# Designing a minibinder against Lysinibacillus aconitate hydratase

The target is a Lysinibacillus protein annotated as aconitate hydratase, possibly just one domain of it. The site spans its N-terminal region, a loop and strands between residues 74 and 95, and the helix that follows. Every structure and binding outcome here is computed, not measured.

Target: MLKAEQRSLLHKFVIHDLAIQSLQRDFAVIENLKMVKVYAPIIDGLLKAITNDYYNTKRLLAKDKIKFVKWEKVGEHFSDLTVTTPGEDEVLRYANQALKTQVEELLLSHINK

Starting binder: MIDVKNLSDEERYELMQKAADRALEIEREEKEGKELSPETKQEIKEILELFNQLNKEPYQLKVKAQ

Backbone model:
């Protein structure tokens, strides 16, 4: 079982990872838009703002031998995250809306500065 | 709104598990073709809002198989 500190670190990693994936997908969409010169620097700025914390959380999780395995959908509203640990594999259930809300909050925190 | 600031970790996990189980139950009924009452639609909305509050910290755990 993950310690509370490890769960907090894993959660931070998850939110940053999802944010980066979302920004990368959005970049692929916006690079064909007429106003790409406006949008691309915004996405690049957000990526730059969150990347240091992303790699720090990844490094700390690897130090504790906590590794991502998979996401699985559970109905419309939930996703289960499986990770390996030195003890047992752990499964965490997230509400999809909570993941989305927290990714949005992270990105907005860097825009509204 | 439920005030969740004073819940222990165990109370939090129990609440999240019960809420998730209820939401999955509602979803199964909807897939079976049952029309959701206005009260049930409000219930699922409140469940998802609860997860917005509680998943801000990483205490969402899957319970091992029954």
């Amino acid at each position: 079982m993950l310690k509370a500190e490890q769960r907090s670190l894993l959660h931070k990693f998850v939110i940053h990872d999802l944010a980066i994936q979302s920004l990368q997908r959005d970049f692929a969409v916006i690079e064909n838009l007429k106003m790409v010169k406006v949008y691309a620097p915004i996405i690049d700025g957000l990526l730059k703002a969150i990347t240091n914390d992303y790699y720090n959380t990844k490094r700390l999780l690897a130090k504790d031998k906590i590794k991502f395995v998979k996401w699985e959908k559970v109905g419309e509203h939930f996703s289960d995250l499986t990770v390996t640990t030195p003890g047992e594999d752990e499964v965490l259930r997230y509400a999809n809306q909570a993941l989305k809300t927290q990714v949005e909050e992270l990105l907005l925190s860097h825009i509204n500065k | 709104m439920i005030d969740v600031k004073n819940l222990s970790d165990e109370e939090r996990y129990e609440l999240m598990q019960k809420a998730a189980d209820r939401a999955l139950e509602i979803e199964r009924e909807e897939k079976e073709g049952k029309e959701l009452s206005p009260e049930t639609k409000q219930e699922i909305k409140e469940i998802l809002e609860l997860f917005n509050q509680l998943n801000k910290e990483p205490y969402q755990l899957k319970v091992k198989a029954q």

The 66-residue binder initially sets two helices around target Phe78, with a loop near target Arg7 and a C-terminal strand beyond it. All mutations are in the binder, and each step starts from the best version so far, the working design.

## Step 1

We begin with p.Leu24Trp + p.Ile44Ala. Leu24 rests on target Val74 and Phe78, while Ile44 grazes target His77. In their presence, predicted binding appears diminished, and both mutations are dropped. No reliable pose emerges, but tryptophan may be too bulky for leucine's place.

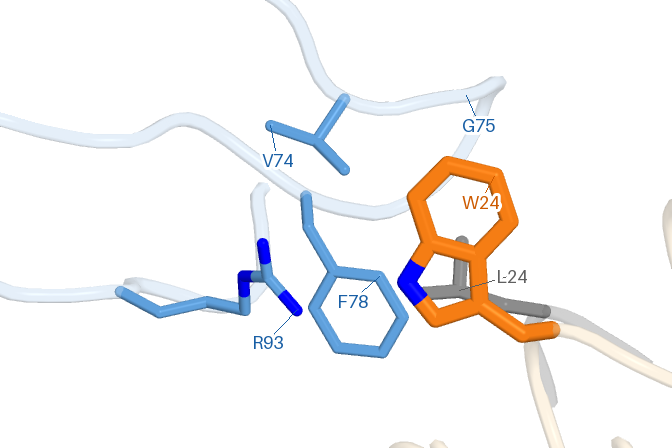
p.Leu24Trp overlaid on the earlier pose near target Val74 and Phe78, with the old side chain gray, the new one orange and target residues blue. Throughout, dashed lines are the polar contacts of just the one model drawn; some don't hold up in repeat predictions, and the text doesn't count them.

## Step 2

In p.Leu24Phe + p.Leu48Thr, the same leucine changes along with Leu48, which lies against target His77. Given this pair, the model expects weaker binding, so we keep neither. The placement is again uncertain. A rigid ring may fit poorly at 24, or threonine may cover the histidine less well.

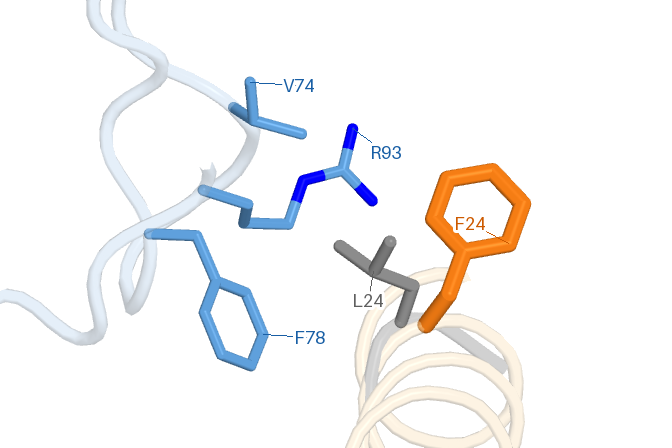
p.Leu24Phe overlaid on the earlier pose, by target Val74, Phe78 and Arg93.

## Step 3

Next is p.Glu27Leu + p.Lys62Arg. Glu27 lies against target Gly75 and Glu76, hydrogen-bonding to the latter's backbone despite their like charges. Lys62 brushes target Val91 and Leu92. Were the binder to take these on, the predicted result would be poorer binding, and they are discarded. There is no dependable pose, though leucine's side chain cannot supply that hydrogen bond.

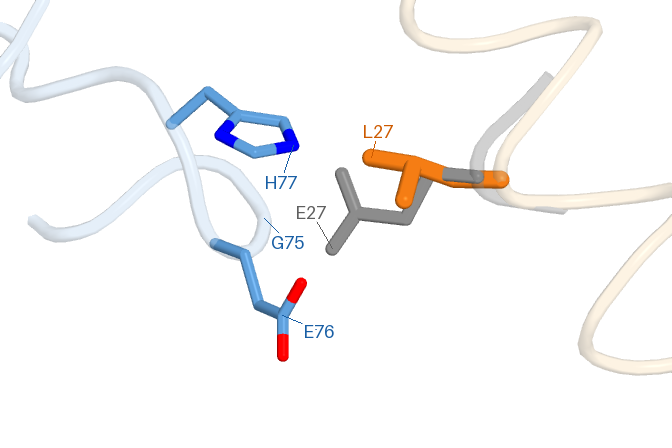
p.Glu27Leu overlaid on the earlier pose, beside target Gly75, Glu76 and His77.

## Step 4

With p.Ala23Leu + p.Glu27Gln + p.Pro58Val, Glu27 changes alongside Ala23, which touches target Phe78, and Pro58, which meets target Arg7, Ser8 and His11. Against the working design, this variant is predicted to bind worse and is set aside. It docks unconvincingly; crowding at 23 is one of several possible causes.

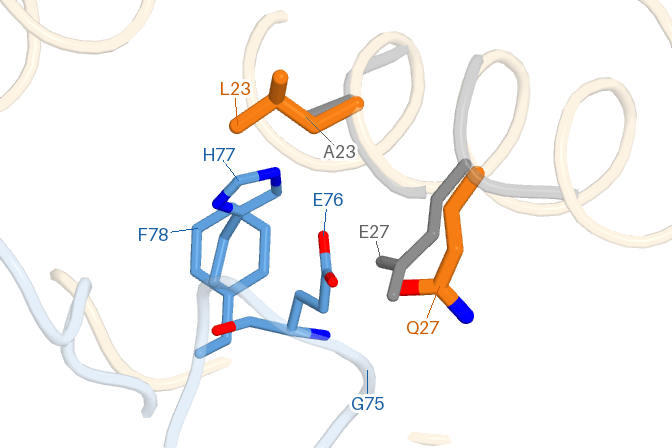
p.Glu27Gln and p.Ala23Leu overlaid on the earlier pose, along target Gly75 to Phe78.

## Step 5

Here p.Glu27Gln + p.Leu61Glu alters the contact with target Glu76 and a leucine that skims target Val91 to Arg93. With both present, modelled binding appears reduced, and neither stays. No trustworthy pose results. Removing the like charge at 27 seems insufficient, although glutamate at 61 could mask a benefit.

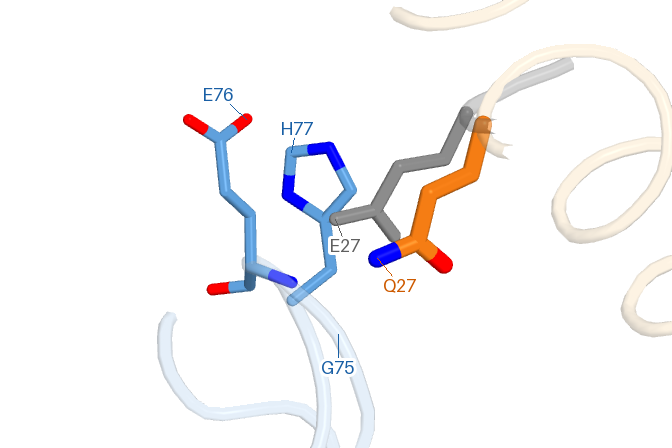
p.Glu27Gln overlaid on the earlier pose, facing target Gly75, Glu76 and His77.

## Step 6

Both mutations in p.Pro58His + p.Gln60Met fall in the binder's loop. Pro58 sits on target Arg7, Ser8 and His11, and Gln60 hardly reaches target Leu92 and Tyr94. Given these, the model expects greatly improved binding, and this becomes the working design.

His58 still packs on target Ser8 and His11, adding a hydrogen bond to Ser8 and, through its own backbone, another to target Arg7. Met60 settles on target Arg7, Leu92 and Tyr94. Histidine offers hydrogen-bond donors that proline lacks, and flexible, nonpolar methionine suits the leucine and aromatic ring. Either or both could explain the gain.

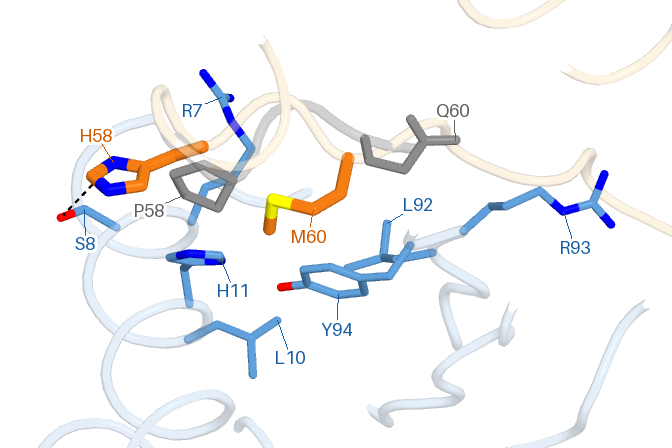
p.Gln60Met and p.Pro58His among target Arg7, Ser8, His11, Leu92 and Tyr94.

## Step 7

In p.Phe51Asn + p.Met60Gln, Phe51 packs against target Phe78 and Ala95, and Met60 against target Arg7, Leu92 and Tyr94. Adopting the pair would bring a large predicted loss of binding, so it is rejected. The model cannot place this binder reliably. Two nonpolar contacts turn polar at once, and both may contribute.

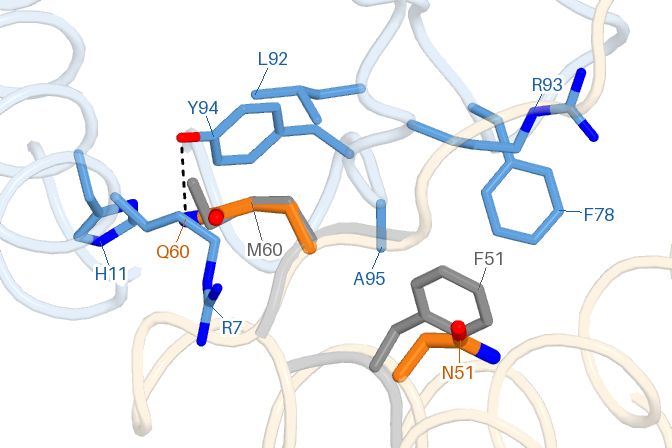
p.Met60Gln and p.Phe51Asn with target Phe78, Leu92, Tyr94 and Ala95.

## Step 8

Now comes p.Asn52Glu + p.Asn55Gln + p.Ala65Arg. Both asparagines touch target Ala98, and Asn55 also meets target Tyr94 and hydrogen-bonds to the backbone of target Ala95. Ala65 has no stable contact. Compared with the working design, predicted binding is better, and all three are carried forward.

Glu52 reaches target Thr101 with a hydrogen bond. Gln55 keeps its predecessor's contacts and adds a bond from its backbone to target Gln102, while Arg65 just brushes target Asp89. The longer polar side chains may fit the target helix better, though none is tested alone.

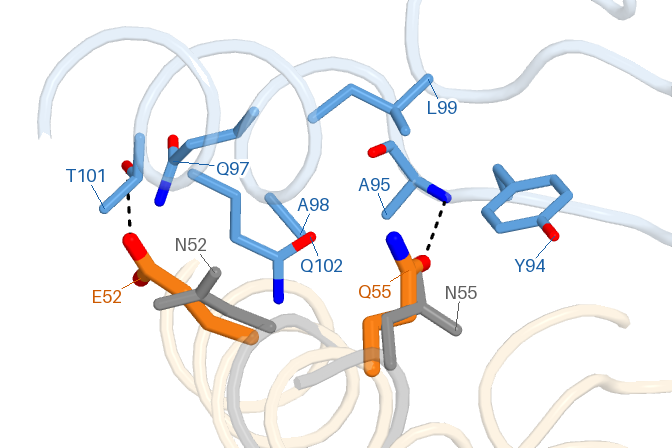
p.Asn55Gln and p.Asn52Glu against target Tyr94, Ala95, Ala98, Thr101 and Gln102.

## Step 9

For p.Tyr13Gln + p.Ala20Ser + p.Glu46Asp + p.Lys62Val, Tyr13 grazes target Arg7, Ala20 touches target Phe78, Glu46 has no steady partner, and Lys62 lies on target Glu90. In their presence, predicted binding appears enhanced, giving a new working design.

Ser20 keeps the Phe78 contact, while Gln13 and Asp46 make no lasting ones. Val62 packs on target Leu92, and binder Lys64 gains a backbone hydrogen bond with target Val91. Valine favors extended structure and may steady the pairing of the strands, but the credit cannot be apportioned.

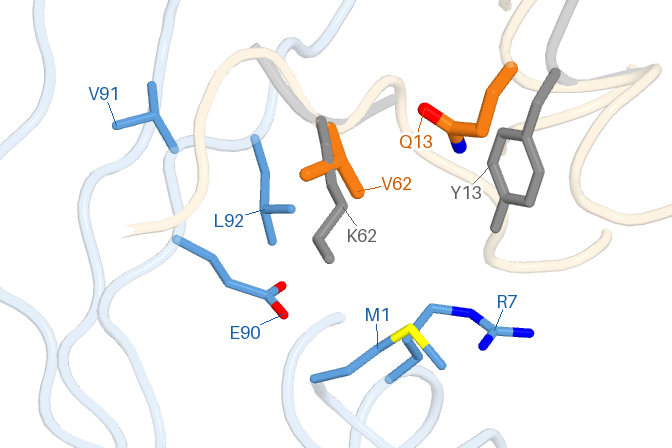
p.Lys62Val and p.Tyr13Gln near target Arg7, Glu90, Val91 and Leu92.

## Step 10

Take p.Ala23Met + p.Phe51Arg + p.Val63Tyr. Ala23 and Phe51 both contact target Phe78, while Val63 pairs with target Val91 and packs on target Arg93. Given these mutations, the model expects much weaker binding, and none is retained.

Met23 additionally reaches target His77, and Arg51 and Tyr63 both hydrogen-bond to target Arg93, but binder Lys64 loses its pairing with target Val91. A charge beside Phe78, or the loosened strand, may outweigh the new bonds.

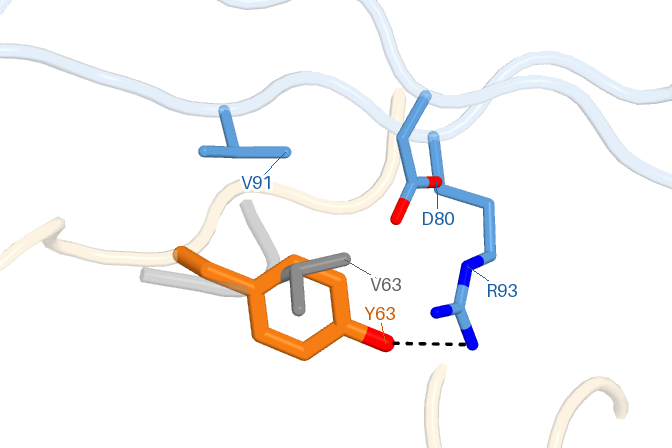
p.Val63Tyr beside target Asp80, Val91 and Arg93.

## Step 11

In p.Leu24Lys + p.Glu52Pro, Leu24 covers target Val74 and Phe78, and Glu52 touches target Ala98 and Thr101. Taking on both would sharply reduce predicted binding, so the working design stands. No credible pose is found. Lysine brings charge to a nonpolar patch, and proline probably distorts the binder's second helix.

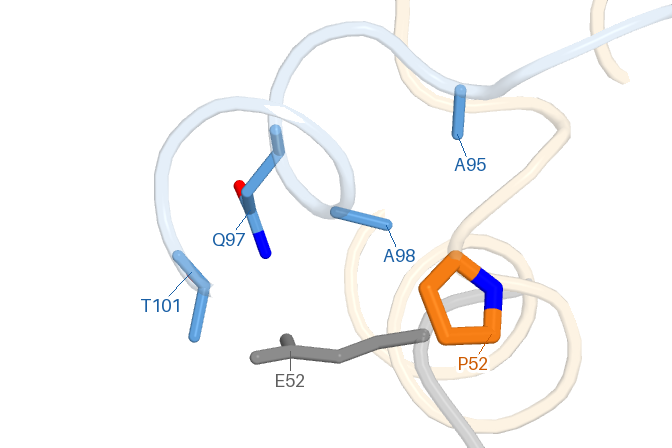
p.Glu52Pro overlaid on the earlier pose, near target Ala98 and Thr101.

## Step 12

Next, p.Ser20Thr + p.Glu49Asp + p.Glu52Asn + p.Val62Lys changes Ser20 on target Phe78, Glu52 on target Ala98 and Thr101, Val62 on target Leu92, and the unengaged Glu49. Relative to the working design, predicted binding is worse, and the set is dropped.

Thr20 shifts to target Arg93, Asp49 grazes target Gln97, and Asn52 loses target Thr101. Lys62 forms salt bridges with target Glu88 and Glu90, but binder Lys64 again comes unpaired. Those exposed bridges apparently cannot repay the lost contacts.

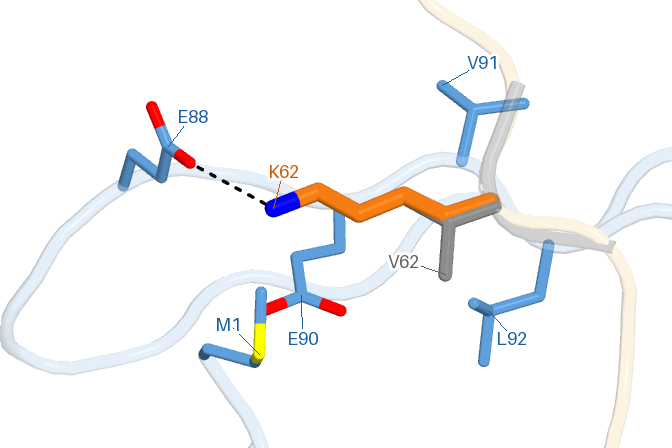
p.Val62Lys with target Glu88, Glu90 and Leu92.

## Step 13

In p.Glu27Gln + p.Leu48Asn + p.Leu61Trp + p.Arg65Leu, Glu27 and Leu48 contact target Glu76 and His77 respectively. Leu61 pairs with target Arg93, and Arg65 by now forms salt bridges with target Glu88 and Glu90. With all four present, modelled binding appears greatly diminished, and none is kept. With no reliable pose and so many contacts altered, the cause stays open.

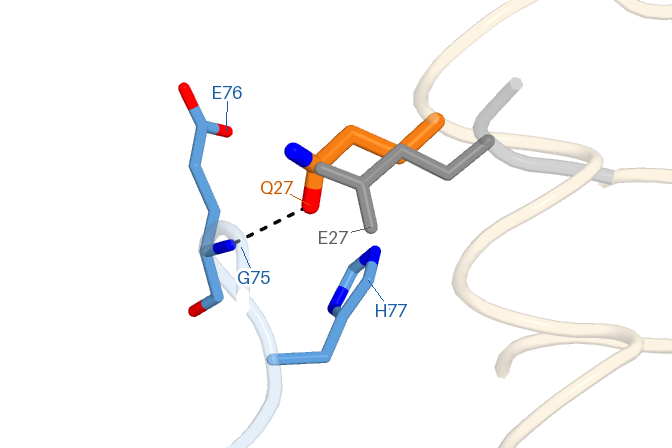
p.Glu27Gln next to target Gly75, Glu76 and His77.

## Step 14

Consider p.Gln55Glu + p.Tyr59Phe + p.Lys64Arg + p.Arg65Glu. Gln55 touches target Tyr94, Ala95, Ala98 and Gln102, and Tyr59 lies on target Arg7. Lys64 pairs with target Val91, and Arg65 bridges target Glu88 and Glu90. Given this set, the model expects essentially unaltered binding, so the working design stays.

Glu55 retains target Tyr94 and Ala95, and Phe59 retains target Arg7. Arg64 loses the pairing and Glu65 the bridges, while binder Lys56 gains a salt bridge to target Glu105. The strand's tip may be dispensable, or its losses offset.

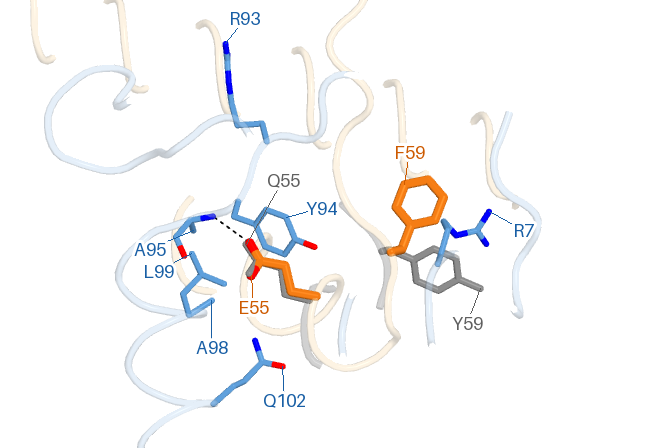
p.Gln55Glu and p.Tyr59Phe with target Arg7, Tyr94, Ala95 and Ala98.

## Step 15

With p.Glu27Ala + p.Val62Phe + p.Val63Ala, we alter the hydrogen bond to target Glu76 and two valines packed along target Val91 to Arg93. Were the binder to adopt these, predicted binding would fall steeply, and they are discarded.

Phe62 spreads across target Met1, Leu2, Arg7, Glu90 and Leu92. However, Ala27 makes no steady contact, Ala63 loses target Arg93, and binder Lys64 comes unpaired. The two truncations may cost more than the ring adds, or the ring itself may displace the strand.

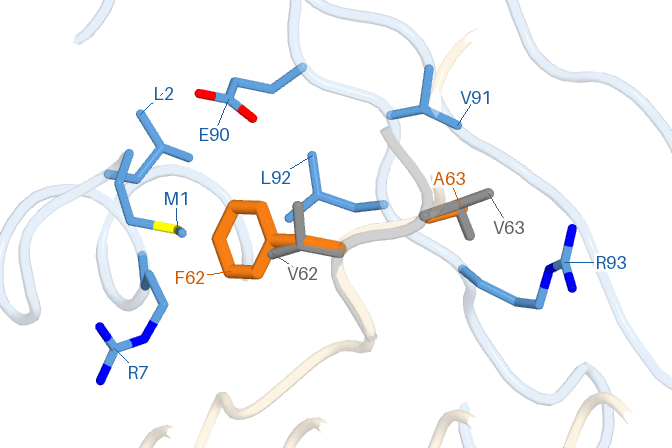
p.Val62Phe and p.Val63Ala amid target Met1, Arg7, Val91, Leu92 and Arg93.

## Step 16

In p.Ile44Leu + p.Lys45Asp + p.Lys56Arg + p.Tyr59Met, Ile44 skims target His77, Lys45 has no steady contact, Lys56 grazes target Gln102 and Glu105, and Tyr59 rests on target Arg7. Against the working design, predicted binding is about equivalent, and the mutations are not adopted.

Leu44 packs on target His77 and Arg56 bridges to target Glu105. Asp45 stays unengaged, Met59 hardly touches target Arg7, and binder Lys64 loses its pairing. Gains and losses plausibly cancel.

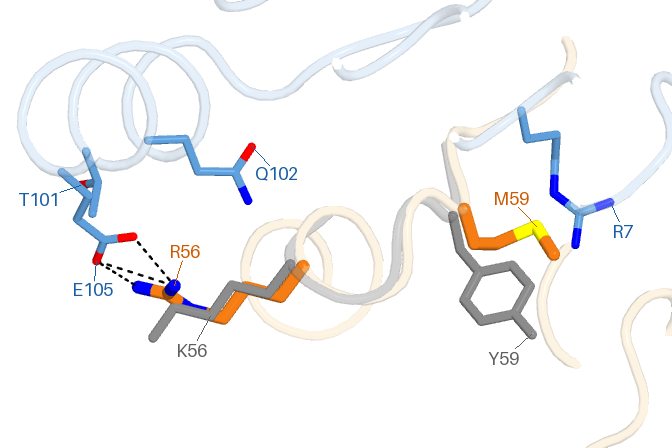
p.Lys56Arg and p.Tyr59Met near target Arg7, Gln102 and Glu105.

## Step 17

The pair p.Lys34Ile + p.Ile44Leu changes a loop lysine with no steady target contact and the isoleucine skimming target His77. In their presence, predicted binding appears unaffected, and the working design remains. Ile34 stays unengaged, while Leu44 again packs on His77, a contact that seems to add little.

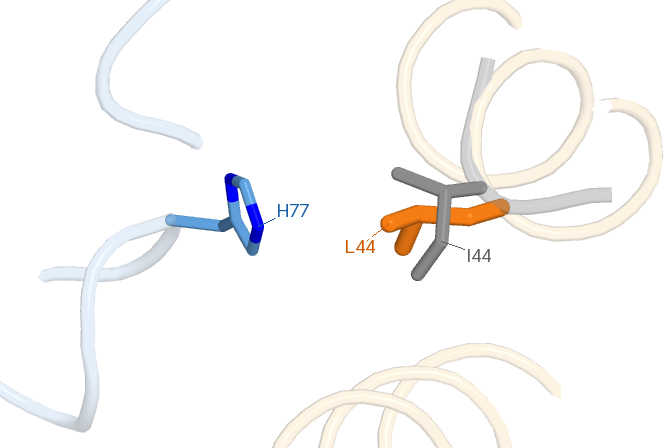
p.Ile44Leu beside target His77.

## What the target wants

The best design comes from step 9 and also carries the mutations of steps 6 and 8. Its interface is confidently modelled, and it is predicted to bind far better than the start.

Final binder: MIDVKNLSDEERQELMQKASDRALEIEREEKEGKELSPETKQEIKDILELFEQLQKEHYMLVVKRQ

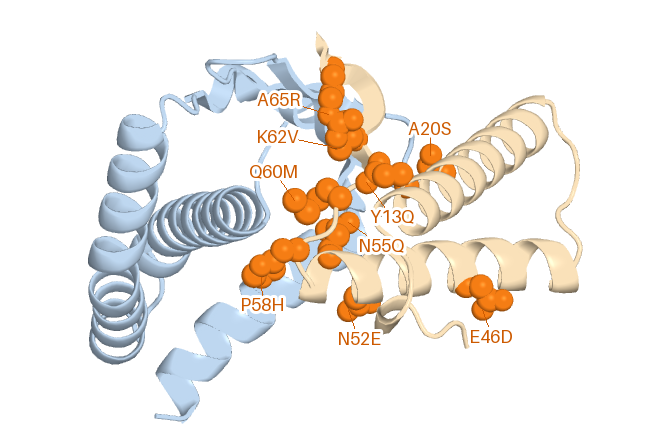
The final complex, with the target pale blue, the binder pale orange, and side chains that differ from the start as orange spheres.

Because mutations always came in groups, each preference is an inference. The predictions favor nonpolar cover around target Val74, His77 and Phe78, from binder Leu24, Leu48 and Phe51, with small residues at 20 and 23. They also favor binder Glu27 at the backbone of target Glu76: every variant replacing it fared worse, despite the nearby like charge.

In the binder's loop, they favor His58 hydrogen-bonding to target Arg7 and Ser8, and Met60 on target Leu92 and Tyr94. Long polar side chains at binder 52 and 55 suit the target helix. Binder Leu61, Val62 and Val63 supply backbone pairing and compact nonpolar packing along target Val91 to Arg93, while positions 44, 56, 59, 64 and 65 seem more tolerant.

The predictions argue against aromatic or charged residues at binder 24, polar ones at 48 or 51, bulk at 23 and proline within the second helix. Extra salt bridges at the rim appear to be a poor trade for the central packing.